Researcher: The target is the phosphocarrier protein HPr from Vallitalea: MLMKSFIIRAETGLHARPATLFINKSKEFSSEIKVIKNKKEADGKKFLQVLSLGVLKDDLIYLKINGNDEKEAMSALEKLIINNFAV

The starting design is an antibody Fv: VH: QVQLQQPGAELVQPGTSVRLSCKASGYNFNDLAVHWVKQRPGQGLEWIGEIFPLFDFKNYNEKFKTKATLTVDKSSSTAYMQLSSLTSEDSAVYYCTRIVHVVQMKDYWGQGTLVTVSA VL: DIQMTQSPASLSASVGETVTITCRASGNIQGYLAWYQQKQGKSPQLLVYNADNLADGVPSRFSGSESGTQYSLKINSLQPEDFGSYYCQHDYSYPYTFGSGTKLELK

Here is the predicted structure of the unmutated complex.
């Protein structure tokens, strides 16, 4: 199990295109992926749950990832976040 | 201004336990993990573990899993590390730190606590 | 566990010289490597994060690089304040292992 914290720098936060990119990337991995804001938790593979967190620009989130490919999943999602969801 | 305050030294006897403190100020203590690092004299750094205050979630280096116990007191913004069954191998400087590698945030380190285990 | 093999263990150099310190990871850490400086009697301080990003306030004479599993810290035109110990650390997976350190001494 891995946990890391991130600050979301995308202008729309984790909504619209950033949320879609995050969800699609998360679905590439078999690991369980949880997105956490404060104490509210969302399945990182479920679009509506991630939106319900209300993640805005400059918000702190945590990723909690558990599974056989957890290292690869964390690395891929971290790259998305650091690059502000650029393709 | 972010600060991590640690006592300067602890003199302890073998076979006892000691609890090291790390008082945080200048940021929201619940937001970021606190890490603990060991440095024996003239030797390198060893990562002991981390604790996420908001979740009371802990990860340990397996080498230290039975030696160290990490806790927090959110009301006082203080992280603690208890070292048990002290031996001369535990004589070292112990740092607490707020390491953030994912985003461009400045790291902050305590000044370290020198633990001396003497007979 | 991923081990960090750091070299050299010690290095003597003069002010104005350029030096390079290396760390090799025992597995792929995908650039999740930091460099720290520790001056005698002081806490470590972050120099470089994510292999090649300078931390705030770090002079541009410092630079980090990655080639496969090898990571390098280069210090151009050494200044008197650059002498001390240097450590790498990865944060790819638990445990977050440090390199053994490099002591940079004035020749």

How does it sit?

Modeller: All structures and outcomes here are computed, not measured. Numbering runs sequentially along each chain; H: and L: mark the binder's heavy and light chains, and unprefixed residues are the target's.

The heavy chain covers the target's strands. H:Phe52, H:Leu54 and H:Phe55 gather around Tyr62, which also hydrogen-bonds to the backbones of H:Asn30 and H:Asp31, while CDR-H3 reaches Phe6, Ile7 and Ile82. In the light chain, L:Gln30 and L:Tyr32 meet helical Ser75, and L:Asp91 forms a salt bridge with Lys4.

Researcher: What does H:p.Asp31Pro do in CDR-H1?

Modeller: It is expected to hurt. Proline keeps the Leu60 contact and the backbone hydrogen bond to Tyr62, but neighbouring H:Asn30 loses its own bond to Tyr62. The rigid ring may restrict the loop.

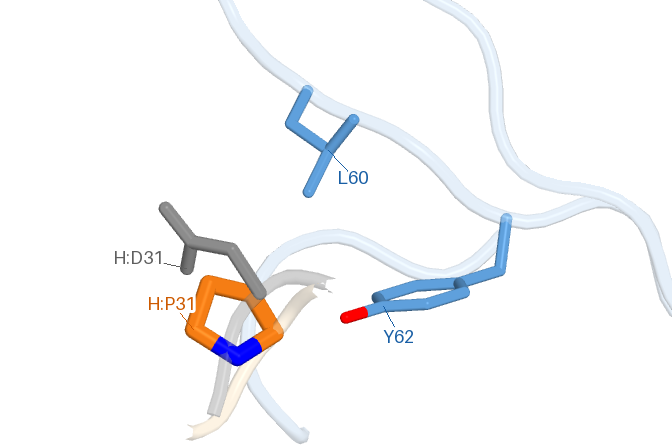
H:p.Asp31Pro beside Leu60 and Tyr62, with the old side chain gray, the new one orange and target residues blue. Only one of the repeated predictions is pictured each time, with dashes for its possible hydrogen bonds; a bond that most other predictions lack is treated as absent in the text.

Researcher: And next door, H:p.Leu32Ile?

Modeller: The modelled interface deteriorates. Leucine grazes Ser5, Leu60 and Tyr62; isoleucine grazes only Tyr62. CDR-H3 also loses packing against Phe6, Ile7 and Glu78, so branching close to the backbone may disturb the adjacent loop.

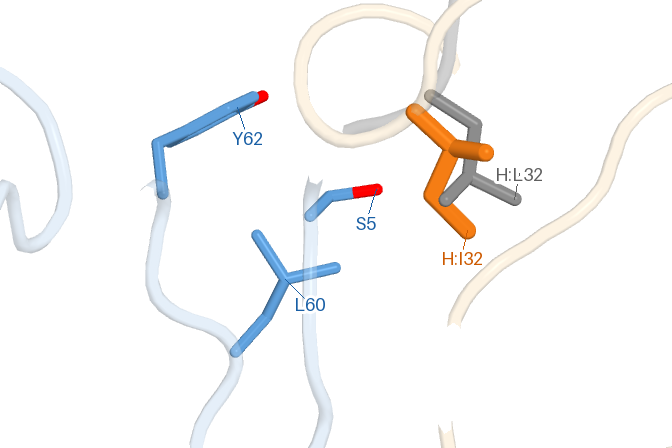
H:p.Leu32Ile with Ser5, Leu60 and Tyr62.

Researcher: What about L:p.Gln30Asp in CDR-L1?

Modeller: This substitution is expected to help greatly, and the mutant becomes the running best. Aspartate preserves the hydrogen bond to Ser75, and its backbone gains one to Lys79. The loop probably settles better against the helix, where a negative charge also suits the nearby lysine.

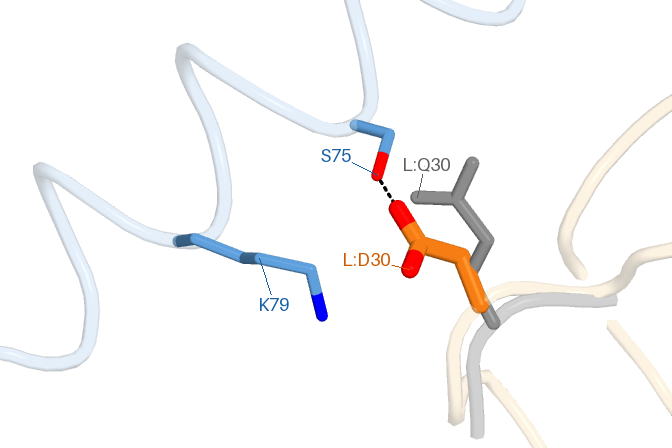
L:p.Gln30Asp with Ser75 and Lys79.

Researcher: How does H:p.Phe55Leu + L:p.Tyr94Trp compare with that?

Modeller: The pair is expected to hurt. In CDR-H2, leucine retains phenylalanine's contacts with Met3, Ile36 and Tyr62. In CDR-L3, tryptophan spreads over Met1, Leu2 and Met3 but lacks tyrosine's hydrogen bond to the Met3 backbone. The L:Asp30 bond to Lys79 and the L:Asp91 salt bridge also disappear. Extra packing apparently fails to repay these polar losses.

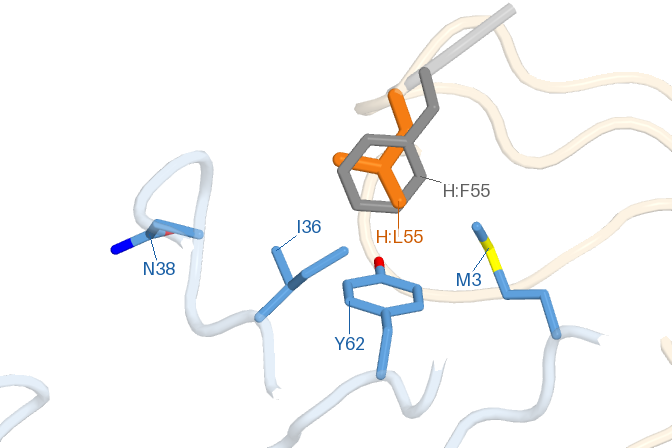
H:p.Phe55Leu with Met3, Ile36, Asn38 and Tyr62.

Researcher: And H:p.Glu50Asp + L:p.Asp30Ile?

Modeller: The modelled interface deteriorates sharply. Shortening H:Glu50 in CDR-H2 removes a faint Met3 contact. L:Ile30 makes neither of aspartate's bonds to Ser75 and Lys79, and L:Tyr32 loses a hydrogen bond to Ser75. A loosened hold on the helix is plausible, though either substitution could contribute.

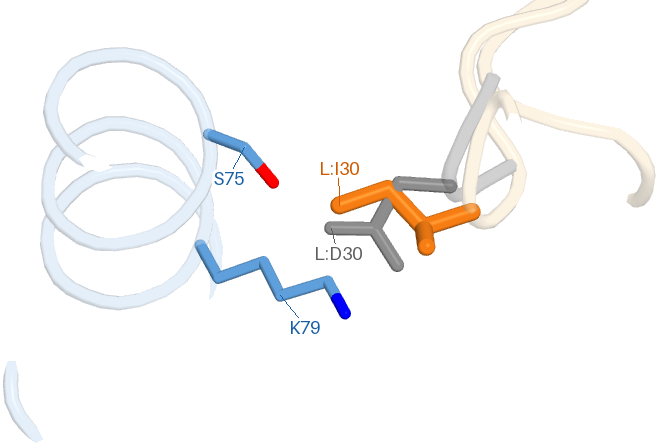
L:p.Asp30Ile with Ser75 and Lys79.

Researcher: What happens with H:p.Asn59Ile + H:p.Val102Tyr + L:p.Ser93Glu?

Modeller: They are expected to hurt badly. In the running best, H:Asn59 brushes Met1, H:Val102 sits against Phe6 and Ile82, and L:Ser93 against Lys71. The mutant cannot be placed reliably, so its contacts are unknown. Tyrosine might overcrowd valine's site, but that is conjecture.

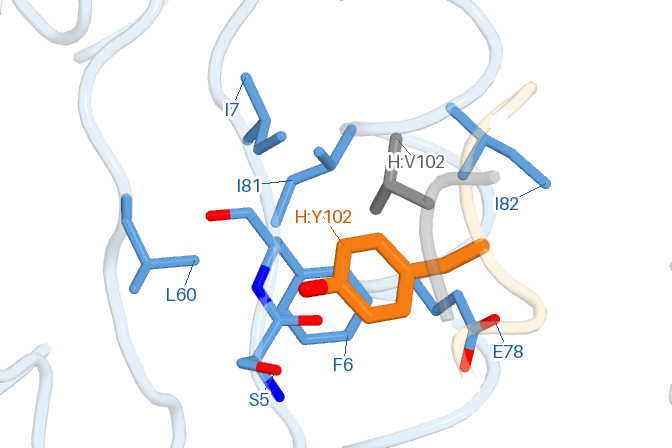
H:p.Val102Tyr laid onto the earlier design's pose, near Phe6, Ile7, Glu78 and Ile82.

Researcher: Take H:p.Val103Thr + L:p.Tyr32Asn.

Modeller: The modelled interface improves, giving a new running best. In CDR-H3, threonine reaches Phe6, where valine has no lasting contact. Asparagine gives up tyrosine's packing along the helix and its bond to the Ser75 backbone, yet still hydrogen-bonds to that serine. L:Asp30 now rests on Ser75, and L:Asn50 on Ile82. Removing the ring may let these neighbours approach, although the credit belongs to the pair.

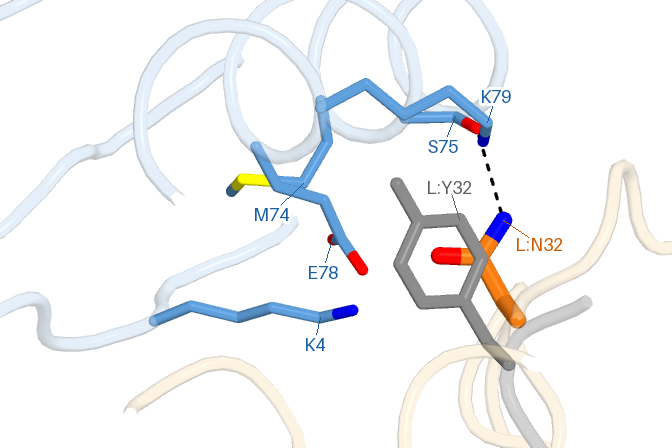
L:p.Tyr32Asn with Ser75, Glu78 and Lys79.

Researcher: Does L:p.Tyr92Phe in CDR-L3 matter?

Modeller: The modelled interface is essentially unchanged, so tyrosine stays. Both rings lie against Lys71 and Ser75, suggesting that the hydroxyl adds little.

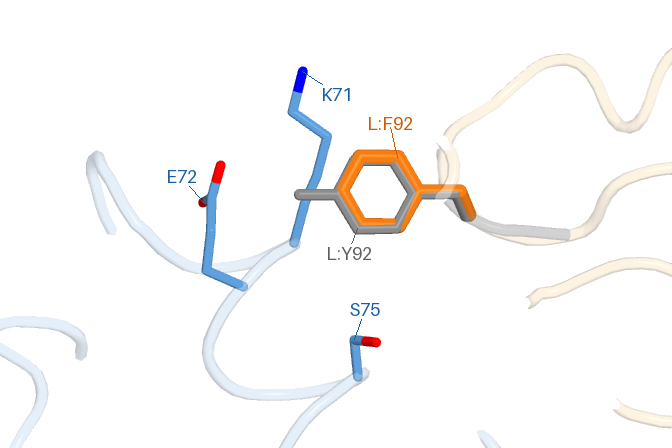
L:p.Tyr92Phe with Lys71, Glu72 and Ser75.

Researcher: And H:p.Phe55Glu + L:p.Tyr96Thr?

Modeller: This mutant is expected to hurt considerably. Glutamate keeps Met3 and gains a salt bridge to Lys64, but abandons Ile36 and Tyr62. Threonine in CDR-L3 loses tyrosine's light touch on Met3 and Lys4, and L:Asp30 stops packing against Ser75. A charge pair is probably poor compensation for uncovering a hydrophobic patch.

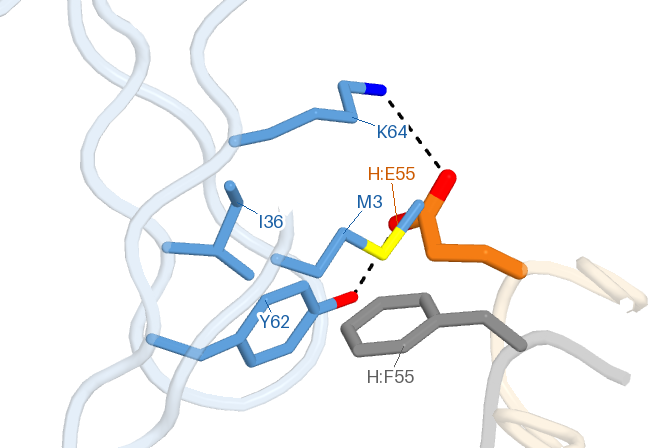
H:p.Phe55Glu with Met3, Ile36, Tyr62 and Lys64.

Researcher: What of L:p.Tyr49Phe + L:p.Tyr92Phe?

Modeller: The prediction holds level, and neither is kept. Framework residue L:Phe49 settles against Ile82, which the tyrosine only skims, while L:Phe92 again preserves the Lys71 and Ser75 contacts. Neither hydroxyl seems important.

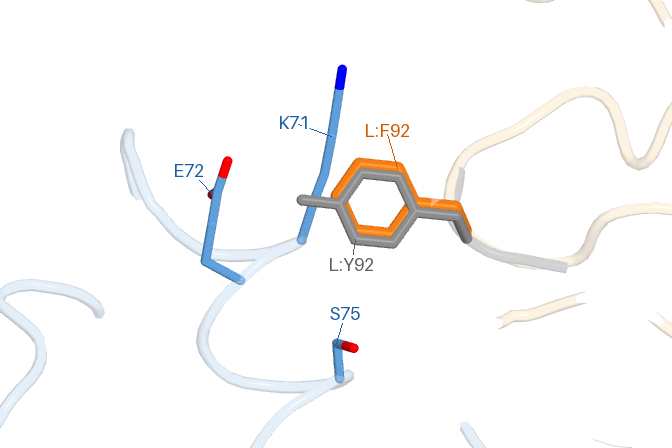
L:p.Tyr92Phe with Lys71, Glu72 and Ser75.

Researcher: How does H:p.Phe52Ser + L:p.Asn50Tyr fare?

Modeller: The modelled interface deteriorates severely. In CDR-L2, tyrosine adds Lys79 to the existing Ile82 contact, but L:Asp30 loses its bond to that lysine. Serine gives up phenylalanine's packing on Met3 and Tyr62, and H:Asn30 and H:Leu54 also let go of Tyr62. The missing ring may undermine that whole cluster, though the helix side is disturbed too.

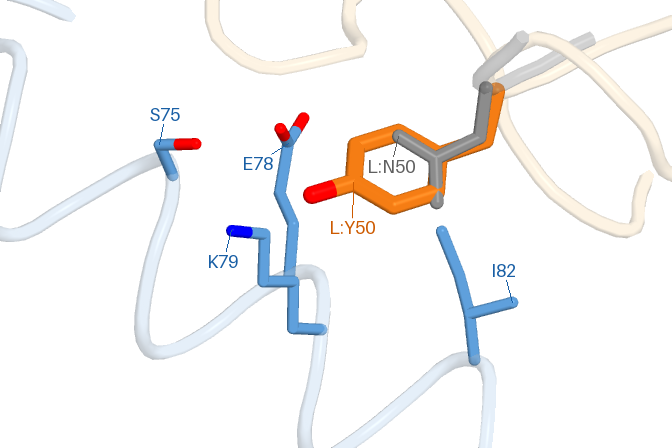
L:p.Asn50Tyr with Ser75, Glu78, Lys79 and Ile82.

Researcher: And L:p.Tyr92Thr + L:p.Tyr96Phe?

Modeller: Together they are expected to hurt. Threonine keeps Lys71 but loses Ser75, against which L:Asp30 also stops packing. L:Phe96 drops the faint Met3 and Lys4 contacts. Since phenylalanine is tolerated at L:92, a ring's reach may matter there, but the L:96 substitution could equally be responsible.

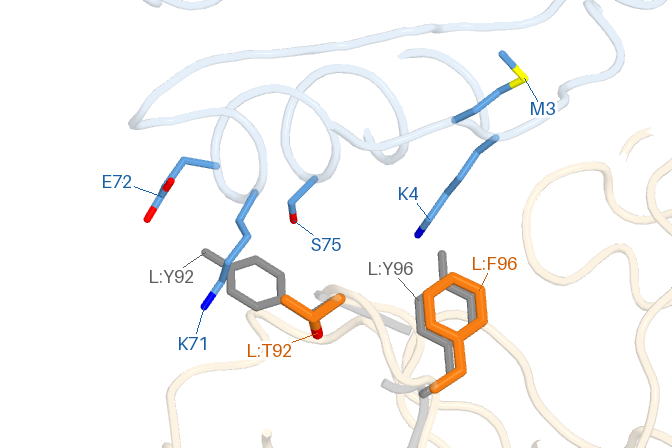
L:p.Tyr92Thr + L:p.Tyr96Phe with Met3, Lys4, Lys71 and Ser75.

Researcher: What about H:p.Leu32Phe + L:p.Asp30Leu?

Modeller: The modelled interface comes out about even, and the running best stands. H:Phe32 makes firmer contact with Leu60. L:Leu30 sacrifices the Ser75 hydrogen bond and the salt bridge that aspartate makes with Lys79 in the running best. However, it packs against Glu72 and Ser75 and, unlike isoleucine, keeps the backbone bond to Lys79. L:Tyr92 trades Ser75 packing for a hydrogen bond to Glu72. These gains may offset the lost charge.

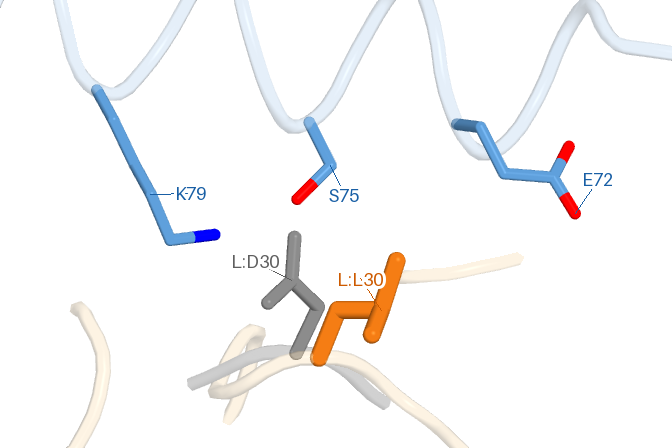
L:p.Asp30Leu with Glu72, Ser75 and Lys79.

Researcher: Consider H:p.Phe52Trp + H:p.Phe57Ile + L:p.Ser93Gly.

Modeller: The combination is expected to help and becomes the running best. Tryptophan keeps Met3 and Tyr62 while extending over Lys4 and Ser5. Isoleucine weakens the contacts with Met1 and Met3, and glycine the one with Lys71. Elsewhere, H:Leu32 meets Leu60 and L:Tyr94 bonds to the Met3 backbone, though H:Asn30 loses its Tyr62 bond. The broader ring may cover the strand better, with the smaller residues making room, but their effects cannot be separated.

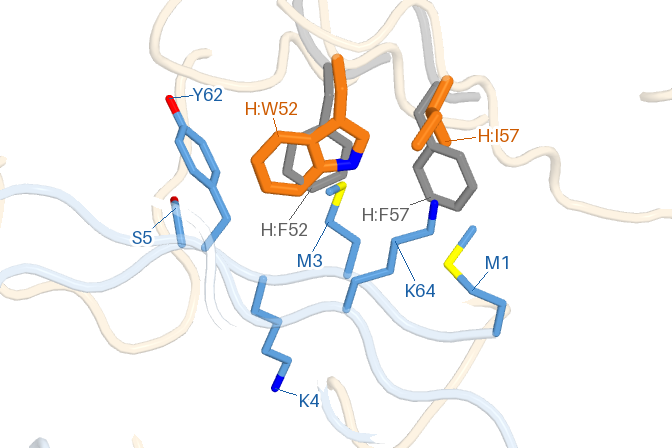
H:p.Phe52Trp + H:p.Phe57Ile with Met1, Met3, Lys4, Ser5 and Tyr62.

Researcher: Then L:p.Gly93Arg + L:p.Tyr94Ile?

Modeller: Here the modelled interface deteriorates. Arginine restores packing on Lys71, albeit with a positive charge beside a lysine. Isoleucine keeps Leu2 but loses the hydrogen bond to the Met3 backbone. H:Ile57 gains Met1, while L:Tyr49 slips off Ile82. The earlier tryptophan at L:94 lacks the same bond, hinting that it matters.

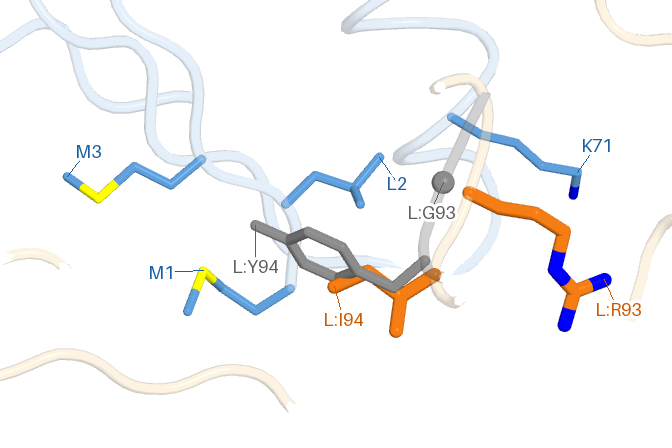
L:p.Gly93Arg + L:p.Tyr94Ile with Met1, Leu2, Met3 and Lys71.

Researcher: And H:p.Leu54Trp + H:p.Val102Ile + H:p.Met105Tyr?

Modeller: They are expected to make little difference and are not kept. Tryptophan retains Lys39 but loses Tyr62, isoleucine retains Phe6 but loses Glu78 and Ile82, and tyrosine loses methionine's Ile7 contact. The contacts do not explain why these losses cost so little.

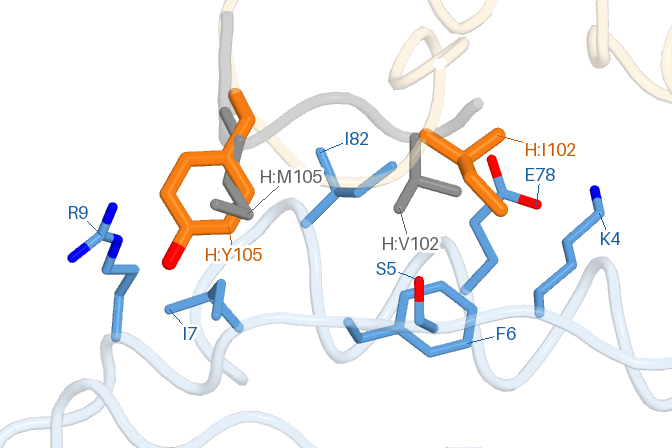
H:p.Val102Ile + H:p.Met105Tyr with Phe6, Ile7, Glu78 and Ile82.

Researcher: What does H:p.Asn30Asp + H:p.Leu54Asp + L:p.Asp91Glu do?

Modeller: The modelled interface neither improves nor deteriorates appreciably, so the running best stays. H:Asp30 loses a marginal Tyr62 contact, and H:Asp54 exchanges packing on Lys39 and Tyr62 for a salt bridge to Lys39. L:Glu91 keeps the backbone bond to Lys4 and loses the salt bridge, but also escapes the like charge of Glu78. These trades may cancel.

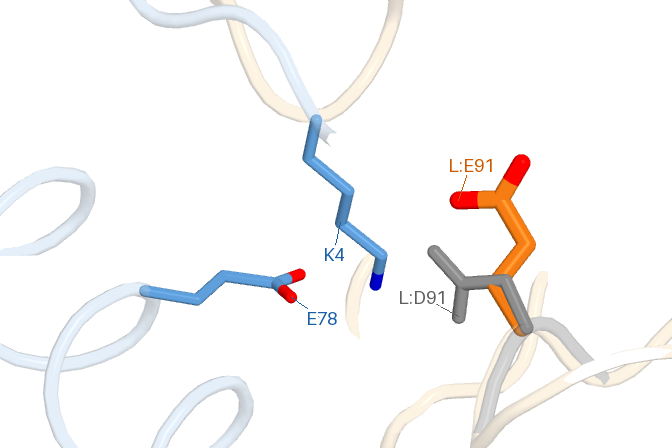
L:p.Asp91Glu with Lys4 and Glu78.

Researcher: Which design is best overall?

Modeller: The one carrying H:p.Phe52Trp + H:p.Phe57Ile + H:p.Val103Thr + L:p.Gln30Asp + L:p.Tyr32Asn + L:p.Ser93Gly. Its interface is confidently modelled and is predicted to be far better than the starting one.

Its sequence is: VH: QVQLQQPGAELVQPGTSVRLSCKASGYNFNDLAVHWVKQRPGQGLEWIGEIWPLFDIKNYNEKFKTKATLTVDKSSSTAYMQLSSLTSEDSAVYYCTRIVHVTQMKDYWGQGTLVTVSA VL: DIQMTQSPASLSASVGETVTITCRASGNIDGNLAWYQQKQGKSPQLLVYNADNLADGVPSRFSGSESGTQYSLKINSLQPEDFGSYYCQHDYGYPYTFGSGTKLELK

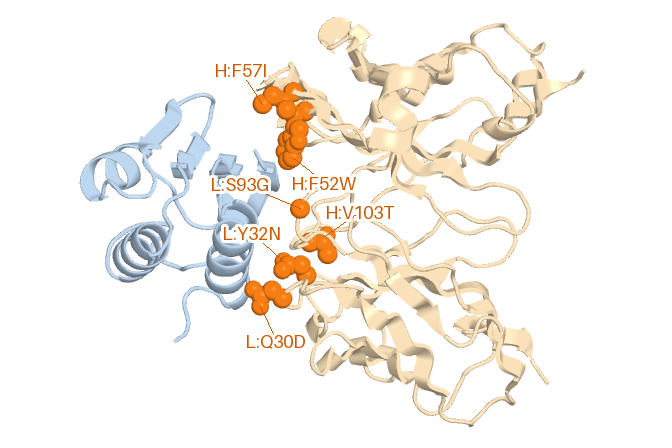
The whole final complex, with the target pale blue, the binder pale orange and side chains that differ from the start as orange spheres.

Researcher: So what does this target want from a binder?

Modeller: The predictions favor hydrophobic cover on the strands and polar anchors on the helix. Around Met3, Ile36 and Tyr62, that means a large aromatic at H:52 and phenylalanine at H:55. A compact hydrophobic residue at H:102 suits Phe6, and H:Gln104 hydrogen-bonds to the Ile7 backbone nearby.

At Ser75 and Lys79, aspartate at L:30 gives the only gain traceable to one substitution, although leucine is tolerated in one pairing that preserves the backbone bond. Asparagine fits beside it at L:32. CDR-L3 appears best served by an acidic L:91 near Lys4, a ring at L:92 and tyrosine at L:94 for the Met3 backbone. H:54, beside Lys39, seems permissive.

The predictions argue against proline at H:31 and isoleucine at H:32. From combined substitutions, and so less certainly, they also discourage serine at H:52, glutamate at H:55, tyrosine at H:102, isoleucine at L:30, and added bulk that costs existing hydrogen bonds.